Researcher: The target is an iron-sulfur cluster assembly accessory protein from an Archaeoglobi archaeon: MVSISEEAIEEIKNVMEAEGLENSYLRIYISGVNCSGVQFGLALDDEVREGDVKTEIGGINVVYEEILEDYLKDIEISVIDTEFGKRFLIKTSSPDFCGSCGGC

The starting antibody Fv, with heavy (HC) and light (LC) chains each numbered sequentially, is: VH: EVQLVESGGGLVQPGGSLRLSCAASGYTILFYPLNWVRQAPGKGLEWVGRILPILGDIQYSGKFKGRFTISADTSKNTAYLQMNSLRAEDTAVYYCARMVGVGSGEFDVWGQGTLVTVSS VL: DIQMTQSPSSLSASVGDRVTITCRSSQSLYLPKGLNFLEWYQQKPGKAPKLLIYKASYLASGVPSRFSGSGSGTDFTLTISSLQPEDFATYYCFQTMSVEGTFGQGTKVEIK

Co-folded model of the target and the binder:
């Protein structure tokens, strides 16, 4: 199950409102695989496509492809403060996928 | 309309530096990975790297051995490719391209490219 | 990184021909549940590339149905069922399995 921290929900809403994108979907996707396992990306999308799962988390419309559901289990989207502003993080509690780099 | 426009290409001597810009309009770069792809004259496409500003995620092709740095200024809706220690083999057209998350990262919008010529 | 090898490097064909281009990766591009991290791009001289196929077999929006992609794992094929005049171009495969993406060297499709 995908979760979004309360702080991240507020920041995503603030960014969407400032950009005039309140009706967009937050898309989660696989951006690649490395030693740490499956890596995820975020994007805004203006449509729901065939094979998507649509859900709502804290008032944010979230979409992802159904075939990703098992990979998205127990991921959390959060936000931290940096010297350059807020930065989003995607964390997983699922075991890392060993063998991508030959070292675990 | 979504558009990407590269600029900053030109003639530079070996060992020199150059910064390319990719100005985006019609969307915010904050939520979309932005990639640099190059093509030497008469040669194939070569992926250089990408940035996803919302996550602070930056990835590079290892072929460039740390000579290139990608950055973004979301307030200007612009991404940059800083190229240092340039070599003749870096002569190419440099494209920026928007990546969407459908299908794990396909490039749906490309700029027109900017030519970098490294010549002694 | 993952090397991508296309075959052939070039080919000549006539309008109406069936054309096949293959792409082989040095490592599997497959993740369970049918995910293949392979894309096909078309590029005409002096133009930026254009997406044709993503996830090995999904047709991108606005791409004619004469284009199709197949394959899984390490071996992939782009097929043009009936070549049209606008299809004379160079075609590239691209892997996104690793966070460091890689293009194939390209296949030039020429008239005759």
């Amino acid at each position: 199950m995908v979760s979004i921290s309360e702080e991240a929900i507020e920041e995503i809403k603030n960014v969407m409102e400032a950009e005039g994108l309140e009706n967009s979907y937050l898309r989660i996707y696989i951006s690649g695989v490395n030693c740490s396992g499956v890596q995820f990306g975020l994007a805004l999308d203006d449509e729901v496509r065939e094979g998507d799962v649509k859900t709502e988390i804290g008032g944010i419309n979230v979409v992802y492809e159904e075939i990703l559901e098992d990979y998205l289990k127990d991921i959390e989207i959060s936000v931290i403060d940096t010297e350059f502003g807020k930065r989003f993080l995607i964390k997983t509690s699922s075991p890392d996928f060993c063998g991508s780099c030959g070292g675990c | 309309e979504v558009q990407l426009v590269e600029s900053g290409g030109g003639l530079v001597q070996p060992g020199g530096s150059l910064r390319l810009s990719c100005a985006a309009s019609g969307y915010t770069i904050l939520f979309y990975p932005l990639n640099w792809v190059r093509q030497a004259p008469g040669k194939g496409l070569e992926w250089v790297g990408r940035i996803l500003p919302i996550l602070g995620d930056i990835q590079y092709s290892g072929k460039f051995k740390g000579r290139f740095t990608i950055s973004a200024d979301t307030s200007k809706n612009t991404a940059y490719l800083q190229m240092n220690s340039l070599r003749a083999e870096d002569t190419a057209v440099y494209y920026c391209a928007r990546m969407v998350g459908v299908g794990s990262g396909e490039f749906d919008v490309w700029g027109q490219g900017t030519l970098v010529t490294v010549s002694s | 990184d993952i090397q991508m090898t296309q075959s052939p490097s070039s080919l000549s064909a006539s309008v109406g021909d069936r054309v096949t281009i293959t792409c082989r990766s040095s490592q599997s591009l497959y993740l369970p549940k049918g995910l293949n991290f392979l894309e096909w791009y078309q590029q005409k001289p002096g133009k930026a590339p254009k997406l044709l196929i993503y996830k090995a077999s999904y047709l991108a929006s606005g791409v004619p149905s004469r284009f199709s992609g197949s394959g899984s794992g390490t071996d992939f094929t782009l097929t043009i069922s009936s070549l049209q005049p606008e299809d004379f171009a160079t075609y590239y495969c691209f892997q996104t399995m690793s966070v460091e993406g890689t293009f194939g060297q390209g296949t030039k499709v020429e008239i005759k």

Modeller: Every structure and outcome here comes from computation, not measurement.

Researcher: Would you expect HC Ile54→Phe + LC Lys33→Tyr to destabilise the complex?

Modeller: No, predicted stability stays about the same. In CDR-H2, HC Ile54 rests on target Phe88 and shares a backbone hydrogen bond with it. Phenylalanine gives that up for another hydrophobic patch, target Val15, Leu26 and Leu42. In CDR-L1, tyrosine replaces a salt bridge to target Asp70 with a hydrogen bond and leans on Tyr71. These look like even trades, and the starting design remains the incumbent.

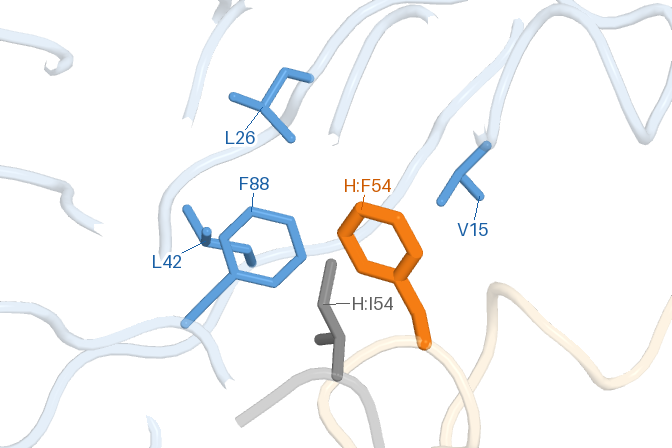
HC Ile54→Phe near target Val15, Leu26, Leu42 and Phe88, with the old side chain gray, the new one orange and target residues blue. The close-ups each come from a single predicted structure, whose polar contacts are dashed; some don't hold up in repeat predictions, and the text doesn't count them.

Researcher: How does binding shift, if at all, with HC Gly56→Asn + LC Phe37→Leu?

Modeller: It isn't predicted to shift. Asparagine reaches target Arg87, which glycine only grazes, but the smaller leucine loses the ring's contact with target Ile30. Either both contacts matter little or the changes cancel.

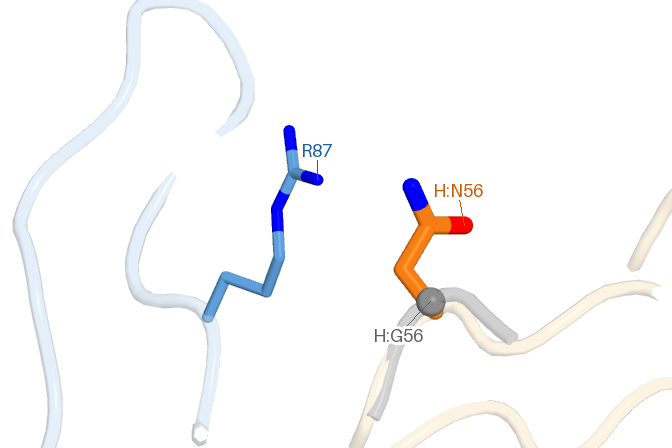
HC Gly56→Asn beside target Arg87.

Researcher: Would the binder bind better or worse after LC Leu31→Phe + LC Phe37→Trp?

Modeller: Neither; predicted binding is similar. LC Phe31 keeps leucine's contact with target Tyr71 and adds Ile30, while the tryptophan finds no lasting partner. Target Ile30 simply passes from one CDR-L1 residue to another.

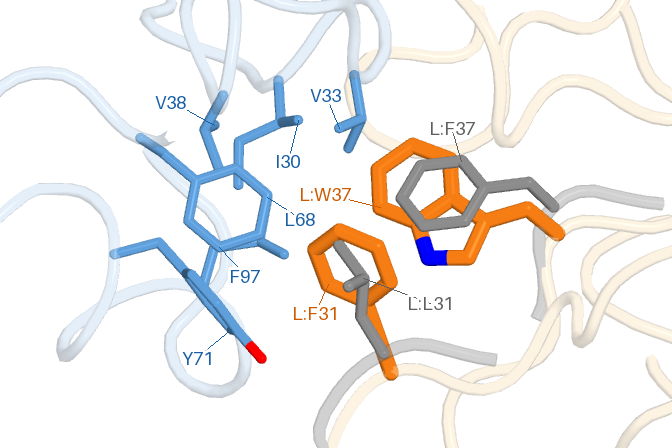
LC Leu31→Phe + LC Phe37→Trp around target Ile30, Leu68 and Tyr71.

Researcher: If we swap in HC Gly56→Asp + LC Val99→Tyr, does the binder hold on any differently?

Modeller: Not really, according to the prediction. Aspartate lies against target Arg87 without forming a salt bridge. In CDR-L3, valine sits on target Gly32 and Gln39; tyrosine trades Gly32 for Asn34 and hydrogen-bonds to Gln39. The added polar contacts bring no evident benefit.

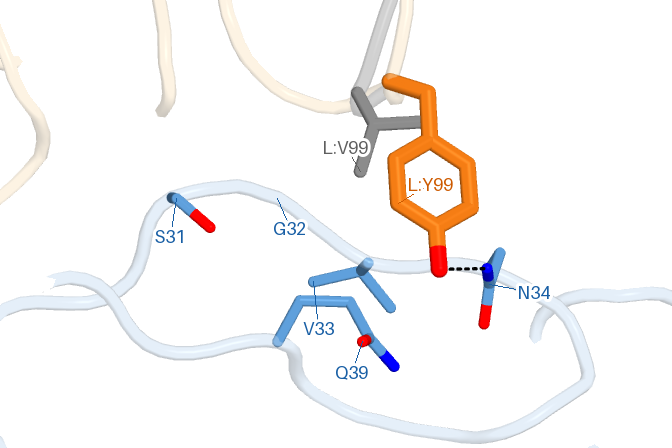
LC Val99→Tyr near target Gly32, Asn34 and Gln39.

Researcher: Would HC Gly103→Ser + LC Met97→Tyr destabilise the complex?

Modeller: No, the complex is predicted to be stabilised, and this candidate becomes the incumbent. In CDR-H3, glycine hardly reaches target Glu65, whereas serine's hydroxyl donates a hydrogen bond to it. LC Tyr97 preserves methionine's backbone hydrogen bond and packing with target Val33. The serine bond is a plausible source of the gain, though the two mutations aren't separated.

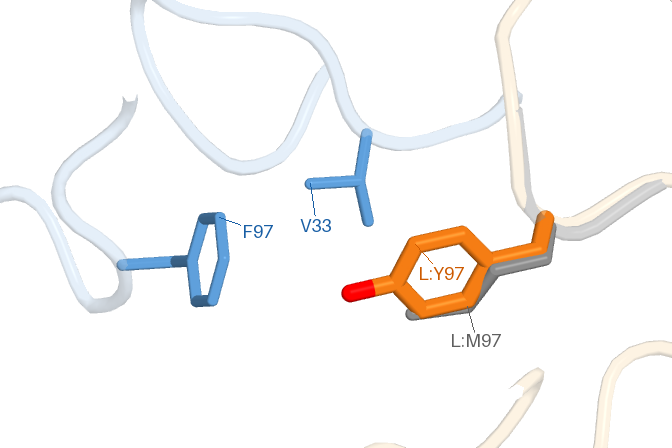
LC Met97→Tyr by target Val33 and Phe97.

Researcher: Can you tell me how binding shifts with HC Phe31→Met + LC Tyr97→Thr?

Modeller: Predicted binding stays level with the incumbent. In CDR-H1, phenylalanine covers target Val15, Leu26 and Leu44. Methionine keeps Leu44, adds a backbone bond there and moves toward Leu21, Asp45 and Asp46, while HC Ile54 loses its backbone bond to target Phe88. LC Thr97 stops packing against target Val33 but retains the backbone bond, which may be that position's main job.

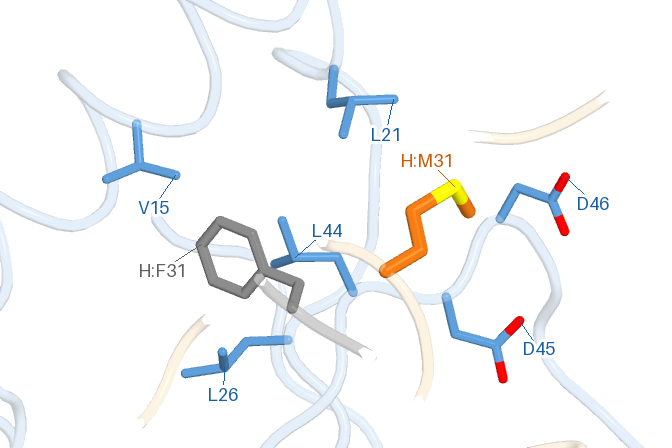
HC Phe31→Met among target Val15, Leu21, Leu26, Leu44, Asp45 and Asp46.

Researcher: Is binding better or worse after HC Gly56→Phe + LC Phe37→Gly?

Modeller: Neither, as modelled. The new ring lies on target Arg87, the same partner that asparagine and aspartate find without any overall gain. Removing the LC Phe37 side chain uncovers target Ile30, but LC Leu31 moves over from Tyr71 to meet it. That compensation may explain why so drastic a cut is tolerated.

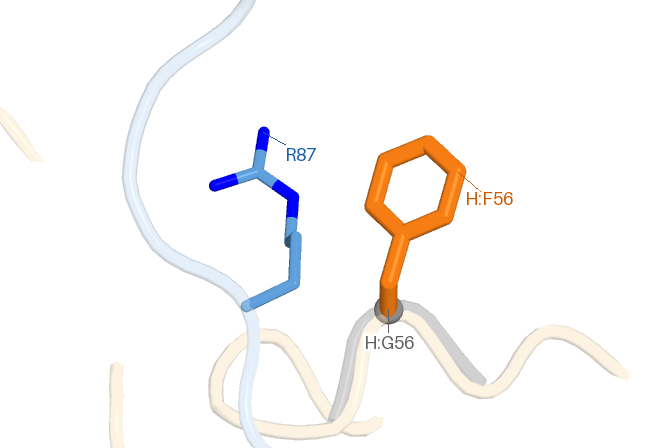
HC Gly56→Phe next to target Arg87.

Researcher: With HC Ser103→Thr + LC Tyr97→Phe, does the binder hold on any differently?

Modeller: No, its predicted hold is much the same. Threonine keeps a hydroxyl bonded to target Glu65 and adds some packing. LC Phe97 retains both interactions with target Val33 and also touches the target's own Phe97. The tyrosine hydroxyl appears dispensable.

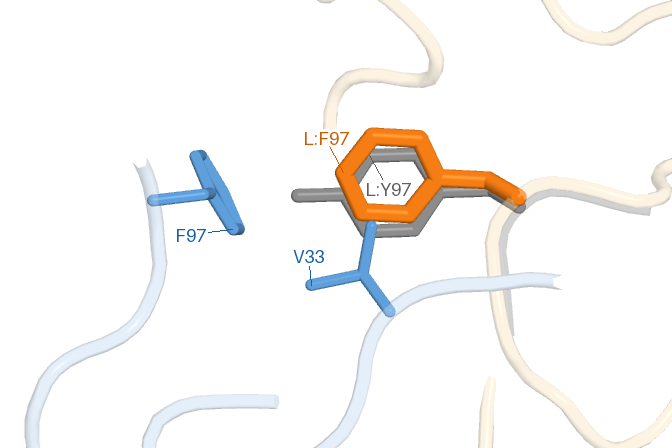
LC Tyr97→Phe alongside target Val33 and Phe97.

Researcher: Would you expect HC Thr28→Leu + HC Pro33→Leu to destabilise the complex?

Modeller: No, the prediction is a more stable complex, making this the new incumbent. HC Leu28 lies against target Glu19, as threonine does. HC Leu33 settles on target Tyr29, which proline scarcely reaches. Elsewhere, HC Arg50 gains a hydrogen bond to the backbone of target Ser31, and LC Val99 a backbone bond with target Val33. Covering the aromatic ring and seating the other loops more closely could both contribute.

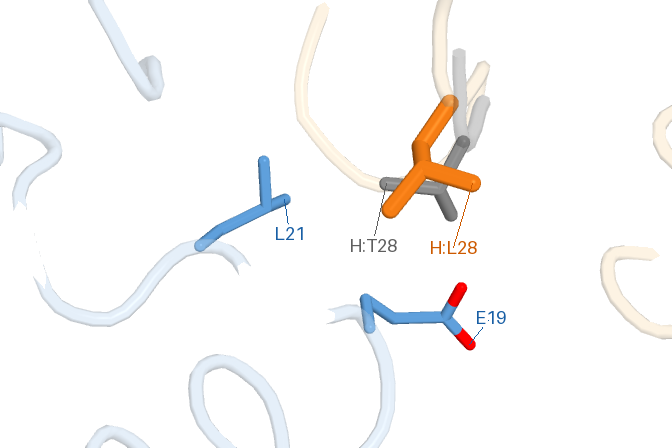
HC Thr28→Leu near target Glu19 and Leu21.

Researcher: How does binding shift with HC Ile54→Asp + LC Leu31→Phe?

Modeller: Predicted binding shifts downward. Aspartate abandons target Phe88, backbone bond included, and ends up by Val15 and the like-charged Glu19. LC Phe31 spreads over target Ile30, Val33, Leu68 and Tyr71, though LC Pro32 loses its backbone bond to Tyr71. Since LC Phe31 is tolerated in an earlier pairing, I suspect the acid, which puts a charge in hydrophobic surroundings beside another acid.

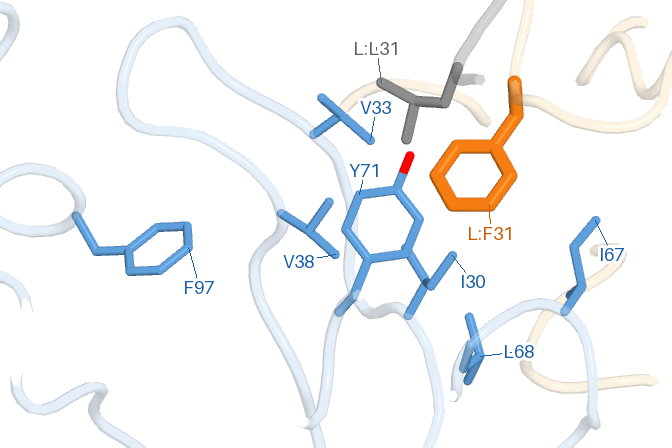
LC Leu31→Phe among target Ile30, Val33, Leu68 and Tyr71.

Researcher: Would binding be better or worse after HC Ser103→Arg + LC Ser98→Pro?

Modeller: Much worse, the prediction says. Arginine forfeits the hydrogen bond to target Glu65 and lands against target Arg49, positive beside positive. A nearby acid evidently doesn't guarantee a salt bridge. LC position 98 only skims target Val33 with either residue, but proline could also strain CDR-L3, so the blame may be shared.

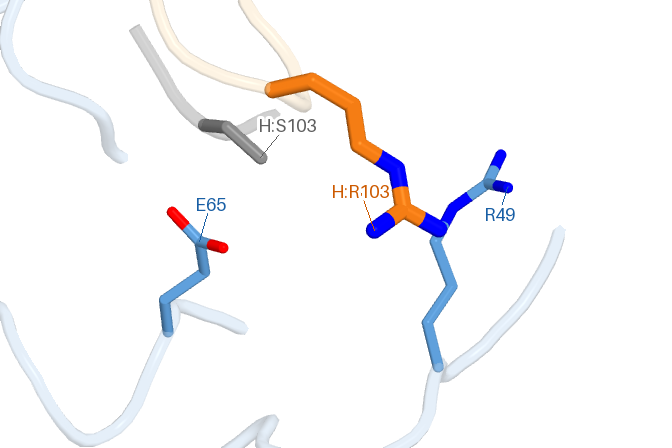
HC Ser103→Arg with target Arg49 and Glu65.

Researcher: If we swap in HC Ile54→Phe + LC Ser98→Asp, does the hold change?

Modeller: Not appreciably, in the model. This time phenylalanine stays on target Phe88, without the backbone bond, and reaches Ile12, Leu42 and Ile77. The previously marginal LC position 98 now hydrogen-bonds to target Ser100. Against that, HC Leu33 and HC Leu52 lose their contacts with target Tyr29 and Gly41. The gains and losses seem to balance.

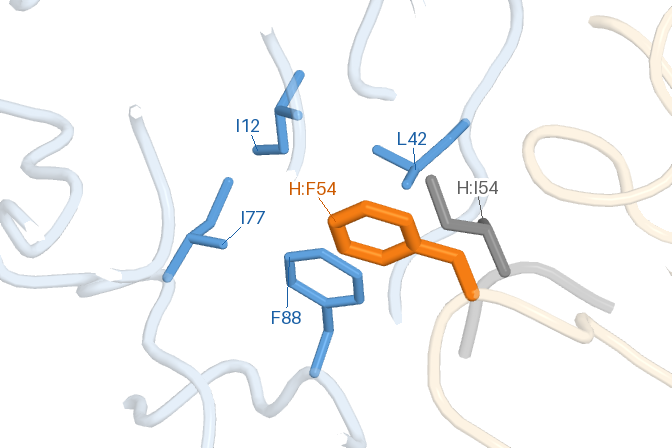
HC Ile54→Phe amid target Ile12, Leu42, Ile77 and Phe88.

Researcher: Would HC Phe31→Ile + HC Leu52→Lys destabilise the complex?

Modeller: Yes, it is predicted to be destabilised. Isoleucine leaves phenylalanine's site on target Val15, Ala43 and Leu44 for Leu21, Asp45 and Asp46. Lysine hydrogen-bonds to target Tyr29 but gives up leucine's fit over Gly41. The bonds from HC Tyr32 and HC Arg50 to the target backbone also go. New polar contacts apparently fail to repay the disrupted fit.

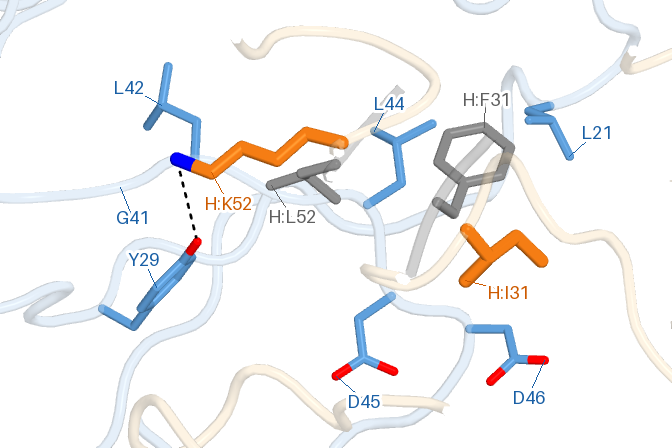
HC Phe31→Ile + HC Leu52→Lys, with the old binder laid onto the new pose, near target Leu21, Tyr29, Gly41, Leu44, Asp45 and Asp46.

Researcher: Which way does binding shift, if at all, with HC Val102→Thr + LC Val99→Trp?

Modeller: Downward, by the prediction. Threonine leaves target Arg27 and Arg49 to hydrogen-bond with Glu65. LC Val99 nestles against target Gly32, Asn34 and Gln39 and bonds to the Val33 backbone; tryptophan keeps only Asn34. Tyrosine is tolerated here earlier, so size alone isn't a sufficient explanation. Tryptophan's shape or the CDR-H3 change could be responsible.

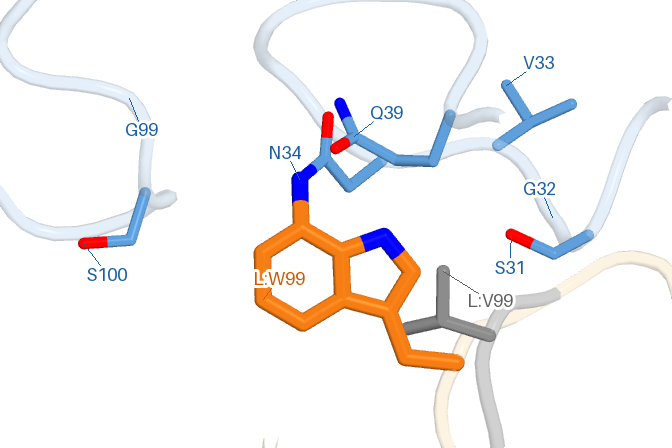
LC Val99→Trp by target Gly32, Val33, Asn34 and Gln39.

Researcher: Better or worse after HC Tyr32→Leu + HC Leu33→Val?

Modeller: Worse, as predicted. HC Leu32 loses tyrosine's hydrogen bond to the backbone of target Leu44 and only brushes Ala43. The shorter HC Val33 falls away from target Tyr29, and HC Leu52 loses target Gly41. CDR-H1 gains nothing in return, though this pair can't show which loss matters most.

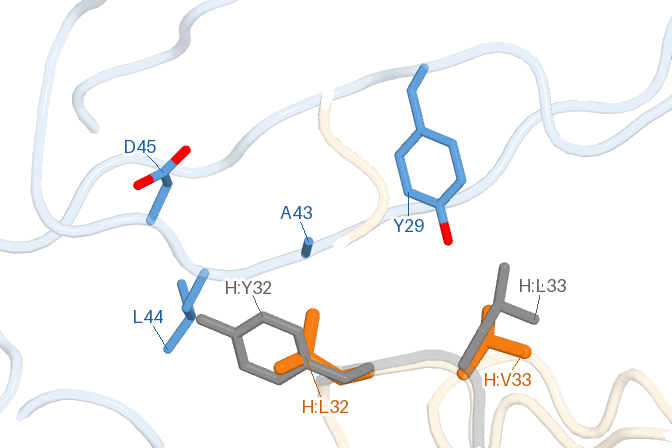
HC Tyr32→Leu + HC Leu33→Val near target Tyr29, Ala43 and Leu44.

Researcher: With HC Tyr32→Ala + LC Lys33→Pro, does the binder hold on any differently?

Modeller: Yes, it is predicted to hold on better, and this becomes the incumbent. Alanine makes no lasting contact, but HC Tyr27 supplies a hydrogen bond to the target Leu44 backbone in this design. Proline exchanges the salt bridge to target Asp70 for contact with Ile67 and may stiffen CDR-L1. HC Leu28 also gains target Leu21, and LC Leu31 gains target Val38. Added hydrophobic contact may outweigh the losses. With HC Tyr32 dispensable here, shortening HC Leu33 looks the likelier problem in the previous candidate.

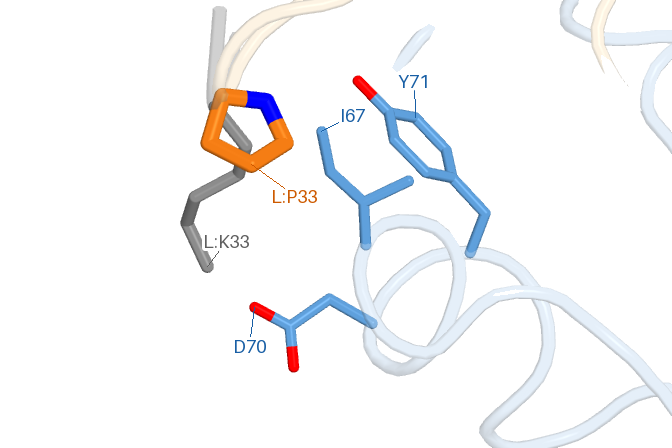
LC Lys33→Pro beside target Ile67, Asp70 and Tyr71.

Researcher: Would you expect HC Leu52→Asn + HC Ser104→Gly to destabilise the complex?

Modeller: Yes, the predicted destabilisation is large. Asparagine bonds to the backbone of target Leu42 but no longer covers Gly41, and HC Arg50 again loses its bond to target Ser31. This echoes the lysine candidate, suggesting that the flat surface over a glycine suits a nonpolar partner. HC position 104 has little contact either way, although glycine could loosen CDR-H3.

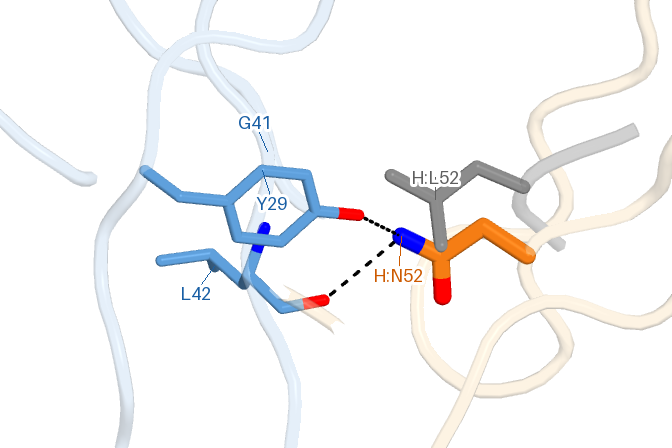
HC Leu52→Asn near target Tyr29, Gly41 and Leu42.

Researcher: How does binding shift with HC Tyr27→Phe + LC Pro32→Ala?

Modeller: There is no real predicted shift, so the incumbent stays. Phenylalanine loses tyrosine's hydrogen bond and packing with target Leu44. Alanine loses proline's backbone bond to target Tyr71, but LC Leu31 takes that over. The contacts don't explain why losing Leu44 costs so little.

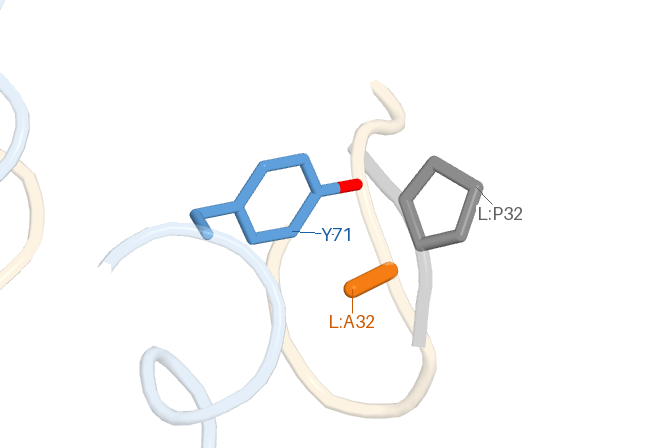
LC Pro32→Ala next to target Tyr71.

Researcher: Which design is best overall?

Modeller: The one carrying HC Thr28→Leu + HC Tyr32→Ala + HC Pro33→Leu + HC Gly103→Ser + LC Lys33→Pro + LC Met97→Tyr. It is predicted to bind far better than the start, with a confidently modelled interface.

Its sequence is: VH: EVQLVESGGGLVQPGGSLRLSCAASGYLILFALLNWVRQAPGKGLEWVGRILPILGDIQYSGKFKGRFTISADTSKNTAYLQMNSLRAEDTAVYYCARMVGVSSGEFDVWGQGTLVTVSS VL: DIQMTQSPSSLSASVGDRVTITCRSSQSLYLPPGLNFLEWYQQKPGKAPKLLIYKASYLASGVPSRFSGSGSGTDFTLTISSLQPEDFATYYCFQTYSVEGTFGQGTKVEIK

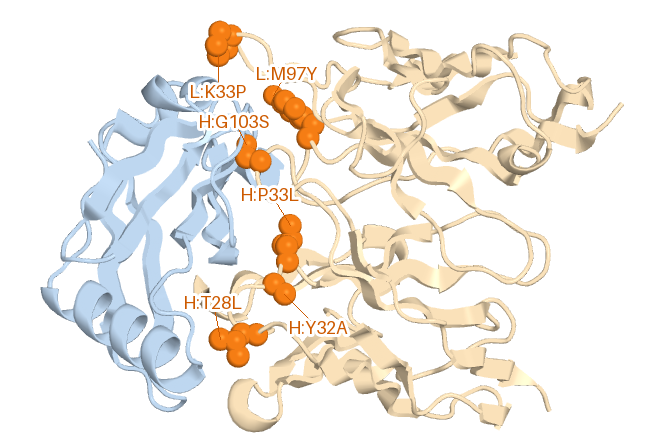
The whole final complex, with the target pale blue, the binder pale orange and side chains that differ from the start as orange spheres.

Researcher: What does this target want from a binder?

Modeller: The predictions favor broad nonpolar contact secured by hydrogen bonds to the target backbone, though each preference is inferred from paired mutations.

On HC, that means leucine at 33 for target Tyr29, leucine at 52 over Gly41, and isoleucine or phenylalanine at 54 near Phe88. Phenylalanine at HC 31 covers target Leu44, with methionine tolerated, and HC Leu28 reaches target Glu19 and Leu21. HC Arg50 bonds to the target Ser31 backbone, while HC 103 suits a small hydroxyl, serine or threonine, for target Glu65.

On LC, the predictions favor nonpolar residues at 31 and 33 against target Tyr71 and Ile67, a backbone bond from 97 to target Val33, and valine at 99 near target Gln39. HC 56, LC 37 and the side chain at LC 97 appear permissive.

They disfavor an acid at HC 54 near target Glu19, arginine at HC 103 near target Arg49, polar residues at HC 52 and a shorter side chain at HC 33. Isoleucine at HC 31, threonine at HC 102, glycine at HC 104, proline at LC 98 and tryptophan at LC 99 also warrant caution, since each appears only in a candidate predicted to bind worse.